How can a small helical protein grip a surface where greasy side chains lie beside charged ones? Burying grease is favorable, but covering a charge is costly unless a partner replaces the displaced water. That is the problem posed by this site on a peptidase A2 domain-containing protein from Bacteria candidate phyla.

The target sequence is MQYAKFPFTSIGKTYLGTISRPYALIEIGSKHISYWIPAEAIVDTGADYTLFPRNYADLLNVNLNIECKPDTTLGVGGSETIYLCKNLVKIKIGQWQKIVPVGFLERNDVPLLLGRLGCLEVFRLLFNNQITYFDGEK

The 81-residue binder starts as MSIEELMKALIEAIKQGNLKEVHKLLNKLEEEANEEQLEELKKQLEEMLEEAEKNGADPSKIRTIKHIIRVVEIFIKRKRQ

Computed backbone of the complex, before any changes:
């Protein structure tokens, strides 16, 4: 079963060629809101967690201090606080819809990332000819 | 409602901070507006953002307007795909 597919988004030209990124158009919700928030996220198989900018906690009505556990993640620029949240955030990717464990970062100037845990690794995920396919097992 | 009425209602819902109503109206606009109308909406939201920045609006309000512009950009991208 194919849940969704998304063409890559062109970023621009470099000396090495045209660069395109595997963006997915998703919808994000939580147990605290009755509507879905459209979002664009990078498909990042190198990421353990699906990661949101801080302001998405407000948009999803998630109380970071009560409903999440703080932890430390090591990024390129050093350690950052991350708020790990389970059993609360919902993600739609085409027809696929699940509650997904996520992390909220302290910063707002970061992209949304789809990571492996409870998300990318449950798909038969394929990059082919600059299209990302989100397939299920049959 | 006409597309112009939906756009005006969206602007008002943003001013009121009513995110539930904002997303309800955004869903209707995605269903009913064409690409050109969505581009016009984006322009109006960018003007709203510029005015809010000039007036020193609360950073939370600035972030909300930017988020809604991003949502409209997603709708335009979906129309093209």
């Amino acid at each position: 079963m194919q849940y969704a597919k998304f063409p890559f988004t062109s970023i621009g030209k470099t000396y090495l060629g045209t660069i395109s990124r595997p963006y997915a158009l998703i919808e994000i919700g939580s147990k605290h809101i009755s509507y879905w928030i459209p979002a664009e996220a990078i498909v990042d198989t190198g990421a353990d967690y699906t990661l949101f900018p801080r302001n998405y906690a407000d948009l999803l009505n998630v109380n970071l201090n009560i409903e999440c556990k703080p932890d430390t993640t090591l990024g390129v620029g050093g350690s950052e606080t991350i708020y790990l949240c389970k059993n609360l955030v919902k993600i739609k990717i085409g027809q696929w819809q699940k509650i997904v464990p996520v992390g909220f970062l302290e910063r707002n100037d970061v992209p949304l990332l789809l990571g492996r845990l409870g998300c990318l690794e449950v798909f038969r995920l394929l990059f082919n000819n600059q299209i990302t396919y989100f397939d299920g097992e049959k | 409602m006409s597309i112009e009425e939906l756009m005006k209602a969206l602007i008002e819902a943003i001013k009121q901070g009513n995110l539930k109503e904002v997303h309800k109206l955004l869903n209707k606009l995605e269903e009913e507006a064409n690409e050109e109308q969505l581009e016009e909406l984006k322009k109006q939201l960018e003007e709203m953002l510029e005015e809010a920045e000039k007036n020193g609006a609360d950073p939370s309000k600035i972030r909300t307007i930017k988020h809604i512009i991003r949502v409209v950009e997603i709708f335009i991208k979906r129309k093209r795909q």

Nothing here has been made or tested; all structures and binding effects are computed predictions. Each round mutates the parent sequence, the best binder so far, which faces the target with its second and fourth helices.

In the fourth helix, Arg63 grazes target Asn55 and Asn108, while Arg78 forms a salt bridge with target Glu27. Are R63A and R78Q together a help, a hindrance, or neither? A hindrance to predicted binding. Ala63 rests against target Asn55, and Gln78 only brushes target Leu25. Losing the charge pair is a plausible cause, though either mutation could contribute.

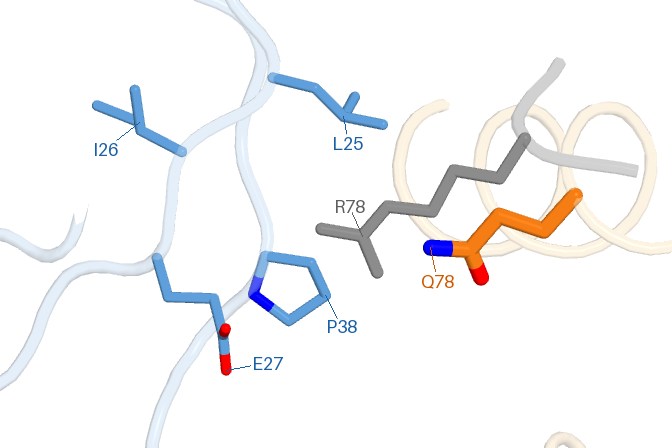
R78Q near target Leu25, Ile26, Glu27 and Pro38, with the old side chain gray, the new one orange and target residues blue. In every panel, a dashed line is a polar contact in that particular model; the description keeps to bonds found in a majority of the models.

Phe75, a turn from Arg78 and its salt bridge, lies against target Pro38. Is binding preserved with F75L and R78E? No, it is predicted to fall sharply, and the binder finds no reliable placement. Glu78 would face the like charge of target Glu27, though Leu75 may share the blame.

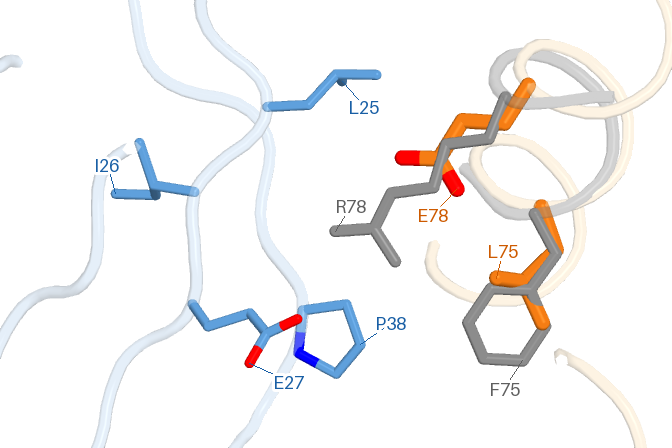
R78E and F75L overlaid on the parent's pose, near target Leu25, Ile26, Glu27 and Pro38.

In the second helix, His23 touches target Tyr35 and Ile37. Should we expect H23N to boost binding? No, expect a steep decline, with no dependable pose. Asparagine is probably too small and polar to replace a ring against these hydrophobic neighbors.

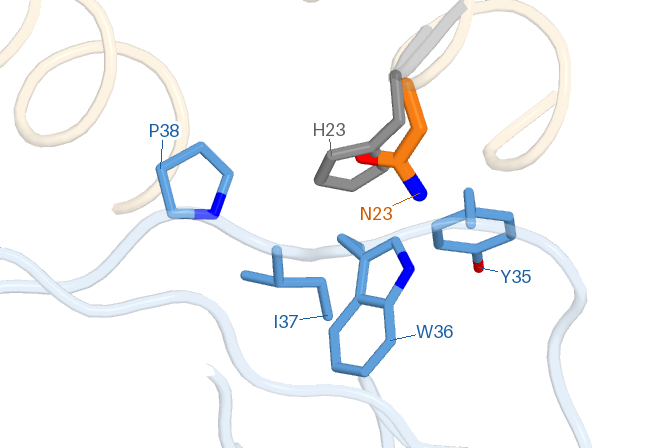
H23N overlaid on the parent's pose, near target Tyr35, Trp36, Ile37 and Pro38.

What is the verdict on R78L alone, which trades the partner of target Glu27 for a hydrocarbon? A major hindrance in the model, leaving the binder's position uncertain. This isolates Arg78 as important, presumably for its charge and reach.

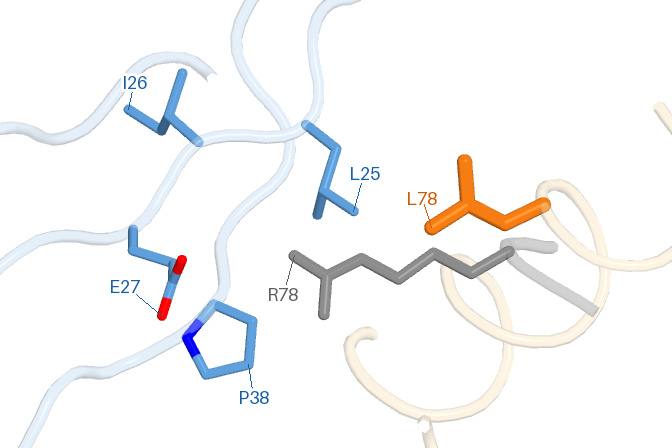
R78L near target Leu25, Ile26, Glu27 and Pro38.

Does binding survive R78P at that same salt bridge? No, predicted binding drops heavily, and no convincing complex forms. Proline cannot pair with an acid and may also distort the helix.

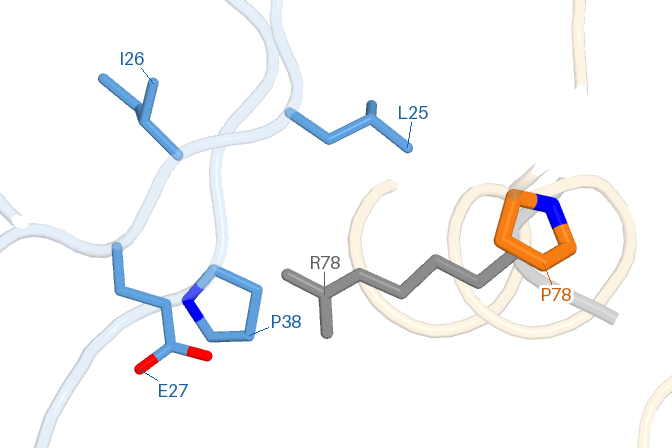
R78P overlaid on the parent's pose, near target Leu25, Ile26, Glu27 and Pro38.

In the fourth helix, His67 meets target Leu59, while Lys77 hydrogen-bonds to target Thr9 and pairs with target Glu40. Should H67L with K77Y strengthen binding? No, expect a large loss and no trustworthy pose. Tyrosine forfeits the salt bridge, but the mutations' effects cannot be separated.

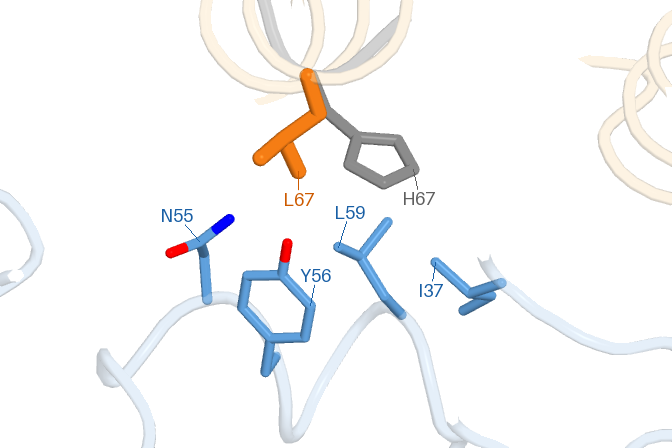
H67L overlaid on the parent's pose, near target Ile37, Asn55, Tyr56 and Leu59.

Would H67I and R78H, changing the partners of target Leu59 and Glu27, help or hinder? They hinder predicted binding severely, and the docking is again unresolved. Histidine is shorter than arginine and mostly neutral, which could suffice to explain this, so we learn little about Ile67.

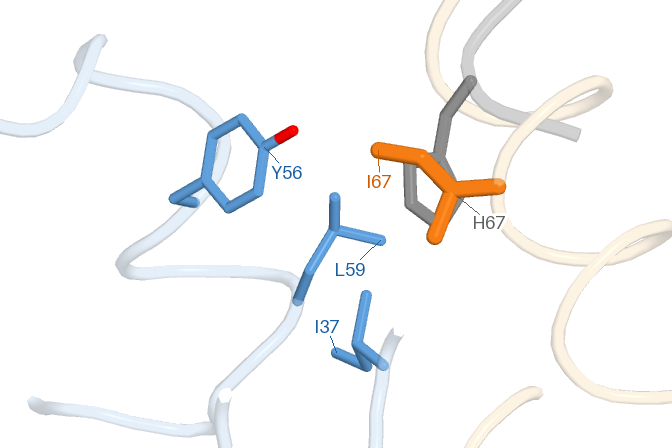
H67I near target Ile37, Tyr56 and Leu59.

Is binding preserved when F75M removes the ring lying against target Pro38? Preserved and greatly improved, by prediction, so this becomes the parent sequence. Met75 only skims that proline, but binder Asn27 gains a hydrogen bond to the backbone of target Trp36, and Arg78 settles against target Leu25 and Glu27. Perhaps a flexible side chain lets its neighbors seat better.

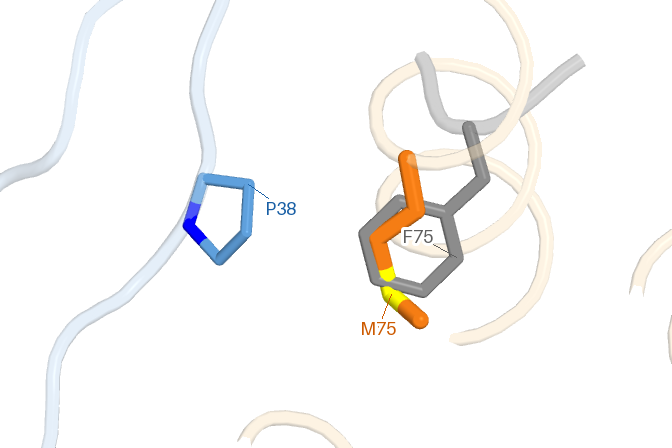
F75M beside target Pro38.

His67 still touches target Leu59, and Ile74, also in the fourth helix, spans target Pro38, Ala39 and Glu40. Should we expect a boost from H67Y with I74V? Yes, a boost is predicted, and both carry forward. Tyr67 keeps the leucine contact, and Val74 covers just the proline and alanine. Binder Arg70 loses a salt bridge to target Glu40, so the contacts do not readily explain the gain.

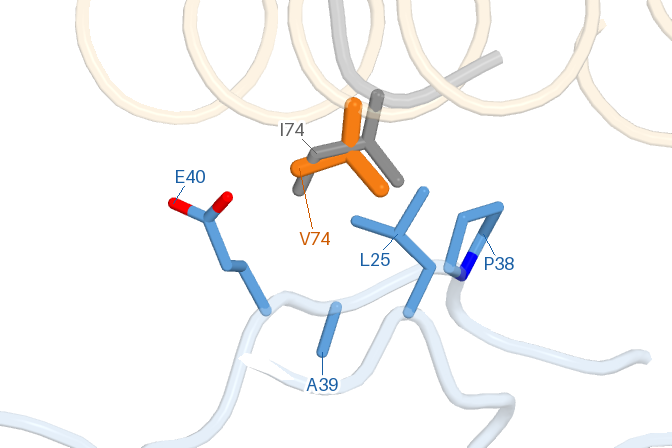
I74V near target Leu25, Pro38, Ala39 and Glu40.

Val71, in the fourth helix, sits against target Pro38. Is V71M a help, a hindrance, or neither? A serious hindrance, the model says. Met71 reaches target Ile37 as well, but the binder shifts, and its Lys20 and Lys24 leave target Tyr35. The longer side chain probably overfills a snug space.

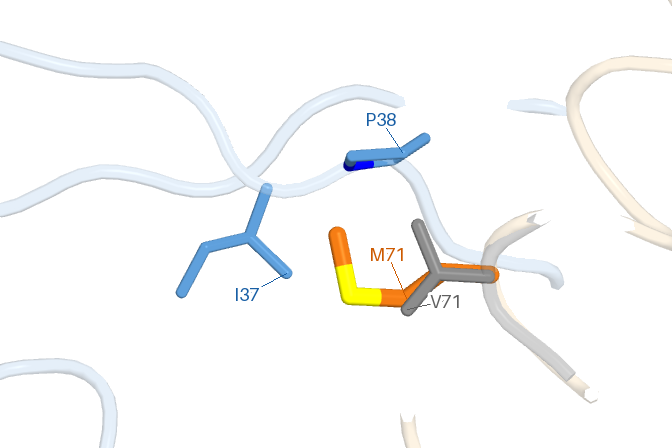
V71M beside target Ile37 and Pro38.

In the second helix, Lys20 leans on target Tyr35, and Glu30 lies near the like-charged target Glu27. Does binding hold with K20E and E30Q? It holds and is predicted to improve, giving a new parent sequence. Glu20 keeps the tyrosine contact, and Gln30 hydrogen-bonds to target Glu27. Lys77 regains its bond to target Thr9, while Arg78 trades packing against target Glu27 for a bond to the backbone of target Ile26. Relieved repulsion is a likely reason, though neither mutation is tried alone.

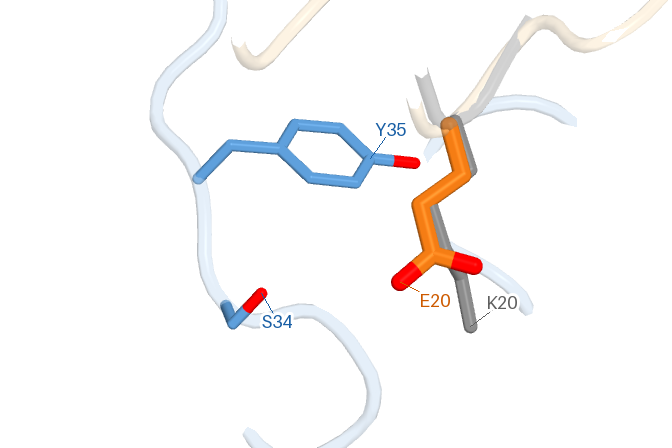
K20E beside target Ser34 and Tyr35.

Nearby, Lys24 rests on target Tyr35, and Gln30 bonds to target Glu27. Should K24R with Q30F improve binding? No, expect a marked decline. Neither new residue keeps a lasting contact, and although Tyr67 reaches target Ile37, binder Asn27 and Met75 lose their holds on target Trp36 and Pro38. Phenylalanine's inability to hydrogen-bond to the acid may be part of the cause.

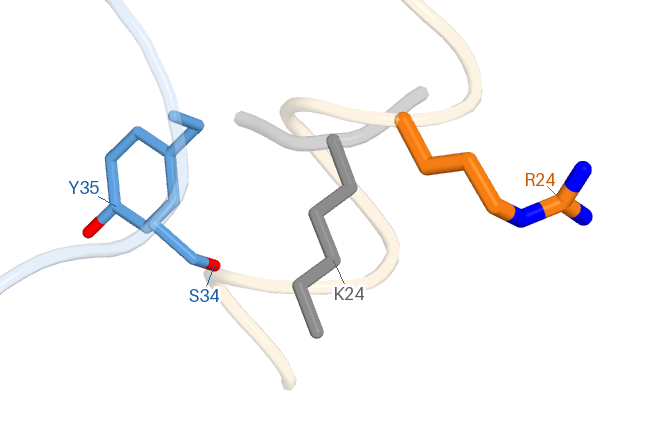
K24R beside target Ser34 and Tyr35.

His23 now touches only target Tyr35. What is the verdict on H23F? Neither help nor hindrance, really: predicted binding is about level, and the parent sequence stays. Phe23 adds target Ile37 and Leu59, and Tyr67 bonds to target Tyr56. Either ring seems adequate, and extra contacts need not bring a gain.

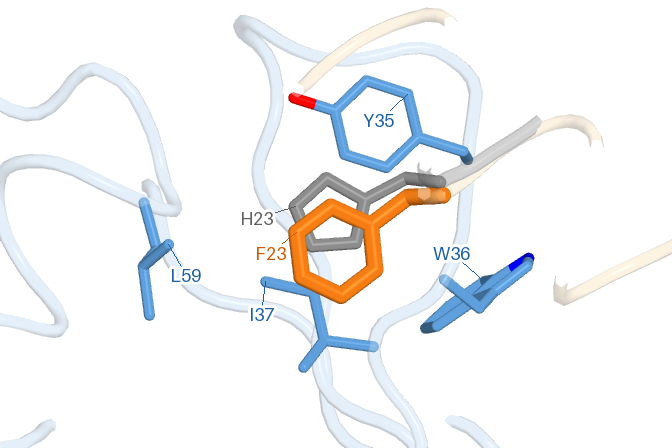
H23F near target Tyr35, Trp36, Ile37 and Leu59.

Glu20 contacts target Tyr35, and Met75 touches target Pro38. Is binding preserved with E20D and M75G? No, it is much reduced in the prediction. Asp20 adds a hydrogen bond to the tyrosine, but Gly75 makes no lasting contact, and Arg78 loses its backbone bond. Glycine may leave a gap and loosen the helix, though its role is not isolated.

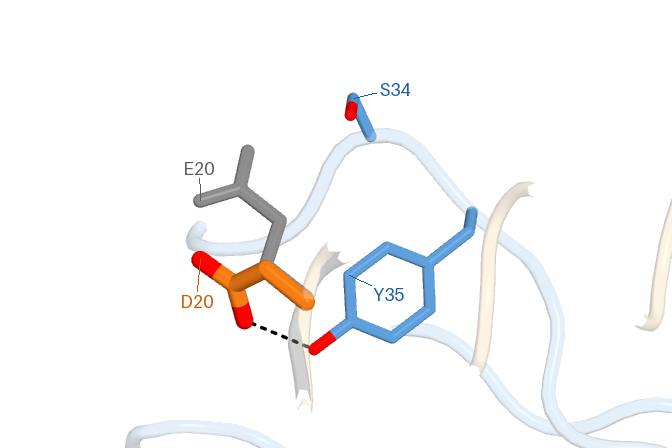
E20D beside target Ser34 and Tyr35.

Lys24 lies on target Tyr35, while Lys77 engages target Thr9, Leu25 and Glu40. Should we expect K24D with K77R to boost binding? No, expect a decline. Asp24 merely grazes target Ser34 and Tyr35, and Arg77 keeps only the salt bridge. Charge alone may not replace lysine's fit at 77, or the shorter side chain at 24 may be responsible.

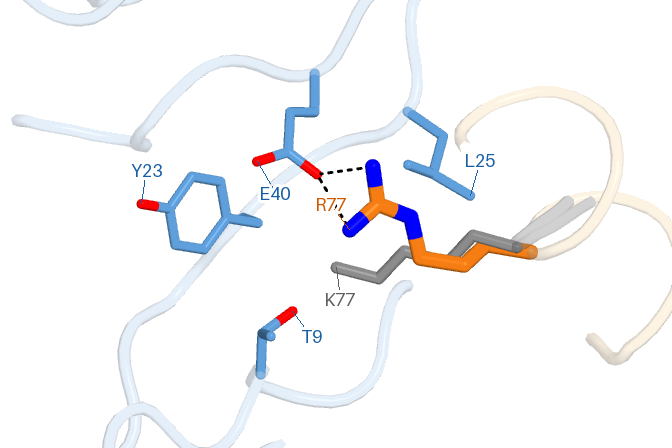
K77R near target Thr9, Tyr23, Leu25 and Glu40.

Do K24R and V71S, at the contacts with target Tyr35 and Pro38, help or hinder? They hinder greatly, as modelled. Arg24 again finds no stable partner, Ser71 scarcely reaches the proline, and Arg78 loses its salt bridge to target Glu27. Serine is probably too small and polar here, although Arg24 is also suspect.

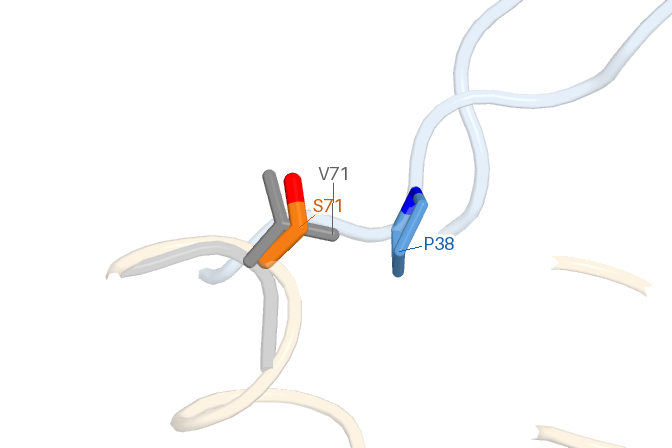
V71S beside target Pro38.

Glu20 touches target Tyr35, and Tyr67 covers target Leu59. Is binding maintained with E20T and Y67L? No, a large reduction is predicted. Thr20 hardly reaches the tyrosine, while Leu67 meets target Asn55 and Leu59. The binder shifts, losing the Lys24 contact and the backbone bonds made by its Asn27 and Arg78. Either smaller side chain might permit that slip.

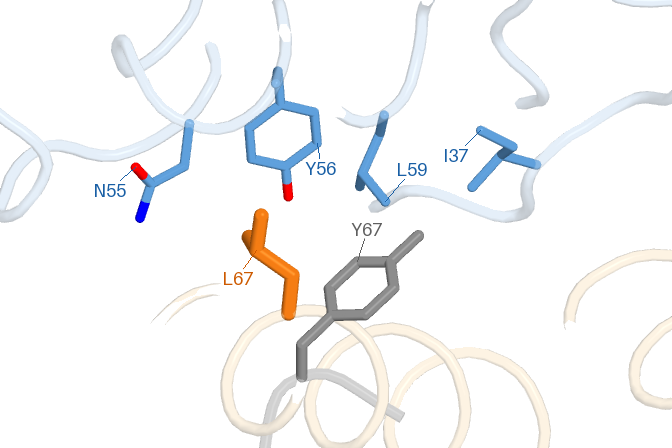
Y67L near target Ile37, Asn55, Tyr56 and Leu59.

The best design therefore carries K20E, E30Q, H67Y, I74V and F75M. It has a confidently modelled interface and is predicted to bind far better than the starting design.

Its sequence is MSIEELMKALIEAIKQGNLEEVHKLLNKLQEEANEEQLEELKKQLEEMLEEAEKNGADPSKIRTIKYIIRVVEVMIKRKRQ

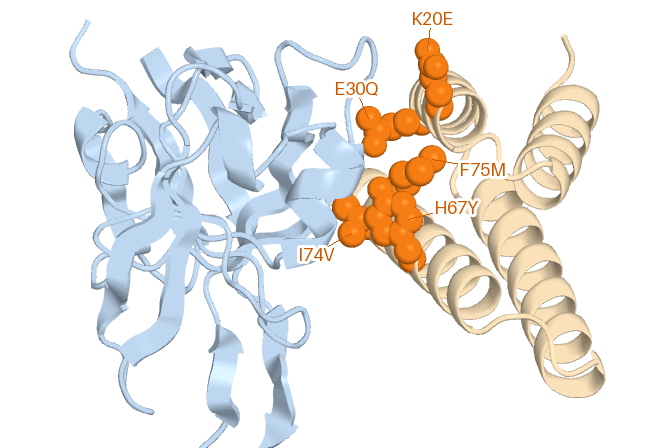
The final complex, with the target pale blue, the binder pale orange and side chains that differ from the start as orange spheres.

So what does this target want? The predictions favor meeting its acids with long, positive side chains: binder Arg78 for target Glu27 and, less certainly, Lys77 for target Glu40 and Thr9. They also favor neutral Gln30 over another acid beside target Glu27, a change tried only alongside K20E.

Around target Pro38, they favor modest hydrophobic side chains, with valine at binder positions 71 and 74 and flexible methionine at 75. Target Tyr35 is best served by a ring at binder position 23, flanked by Glu20 and Lys24. Binder Asn27 bonds to the backbone of target Trp36, and Tyr67 covers target Leu59, though the evidence for positions 20, 24, 67 and 74 comes only from paired mutations.

The predictions argue against replacing Arg78, shrinking position 23 to asparagine or lengthening position 71 to methionine. More tentatively, they disfavor serine at 71, glycine at 75, arginine at 24, phenylalanine at 30 and leucine or isoleucine at 67.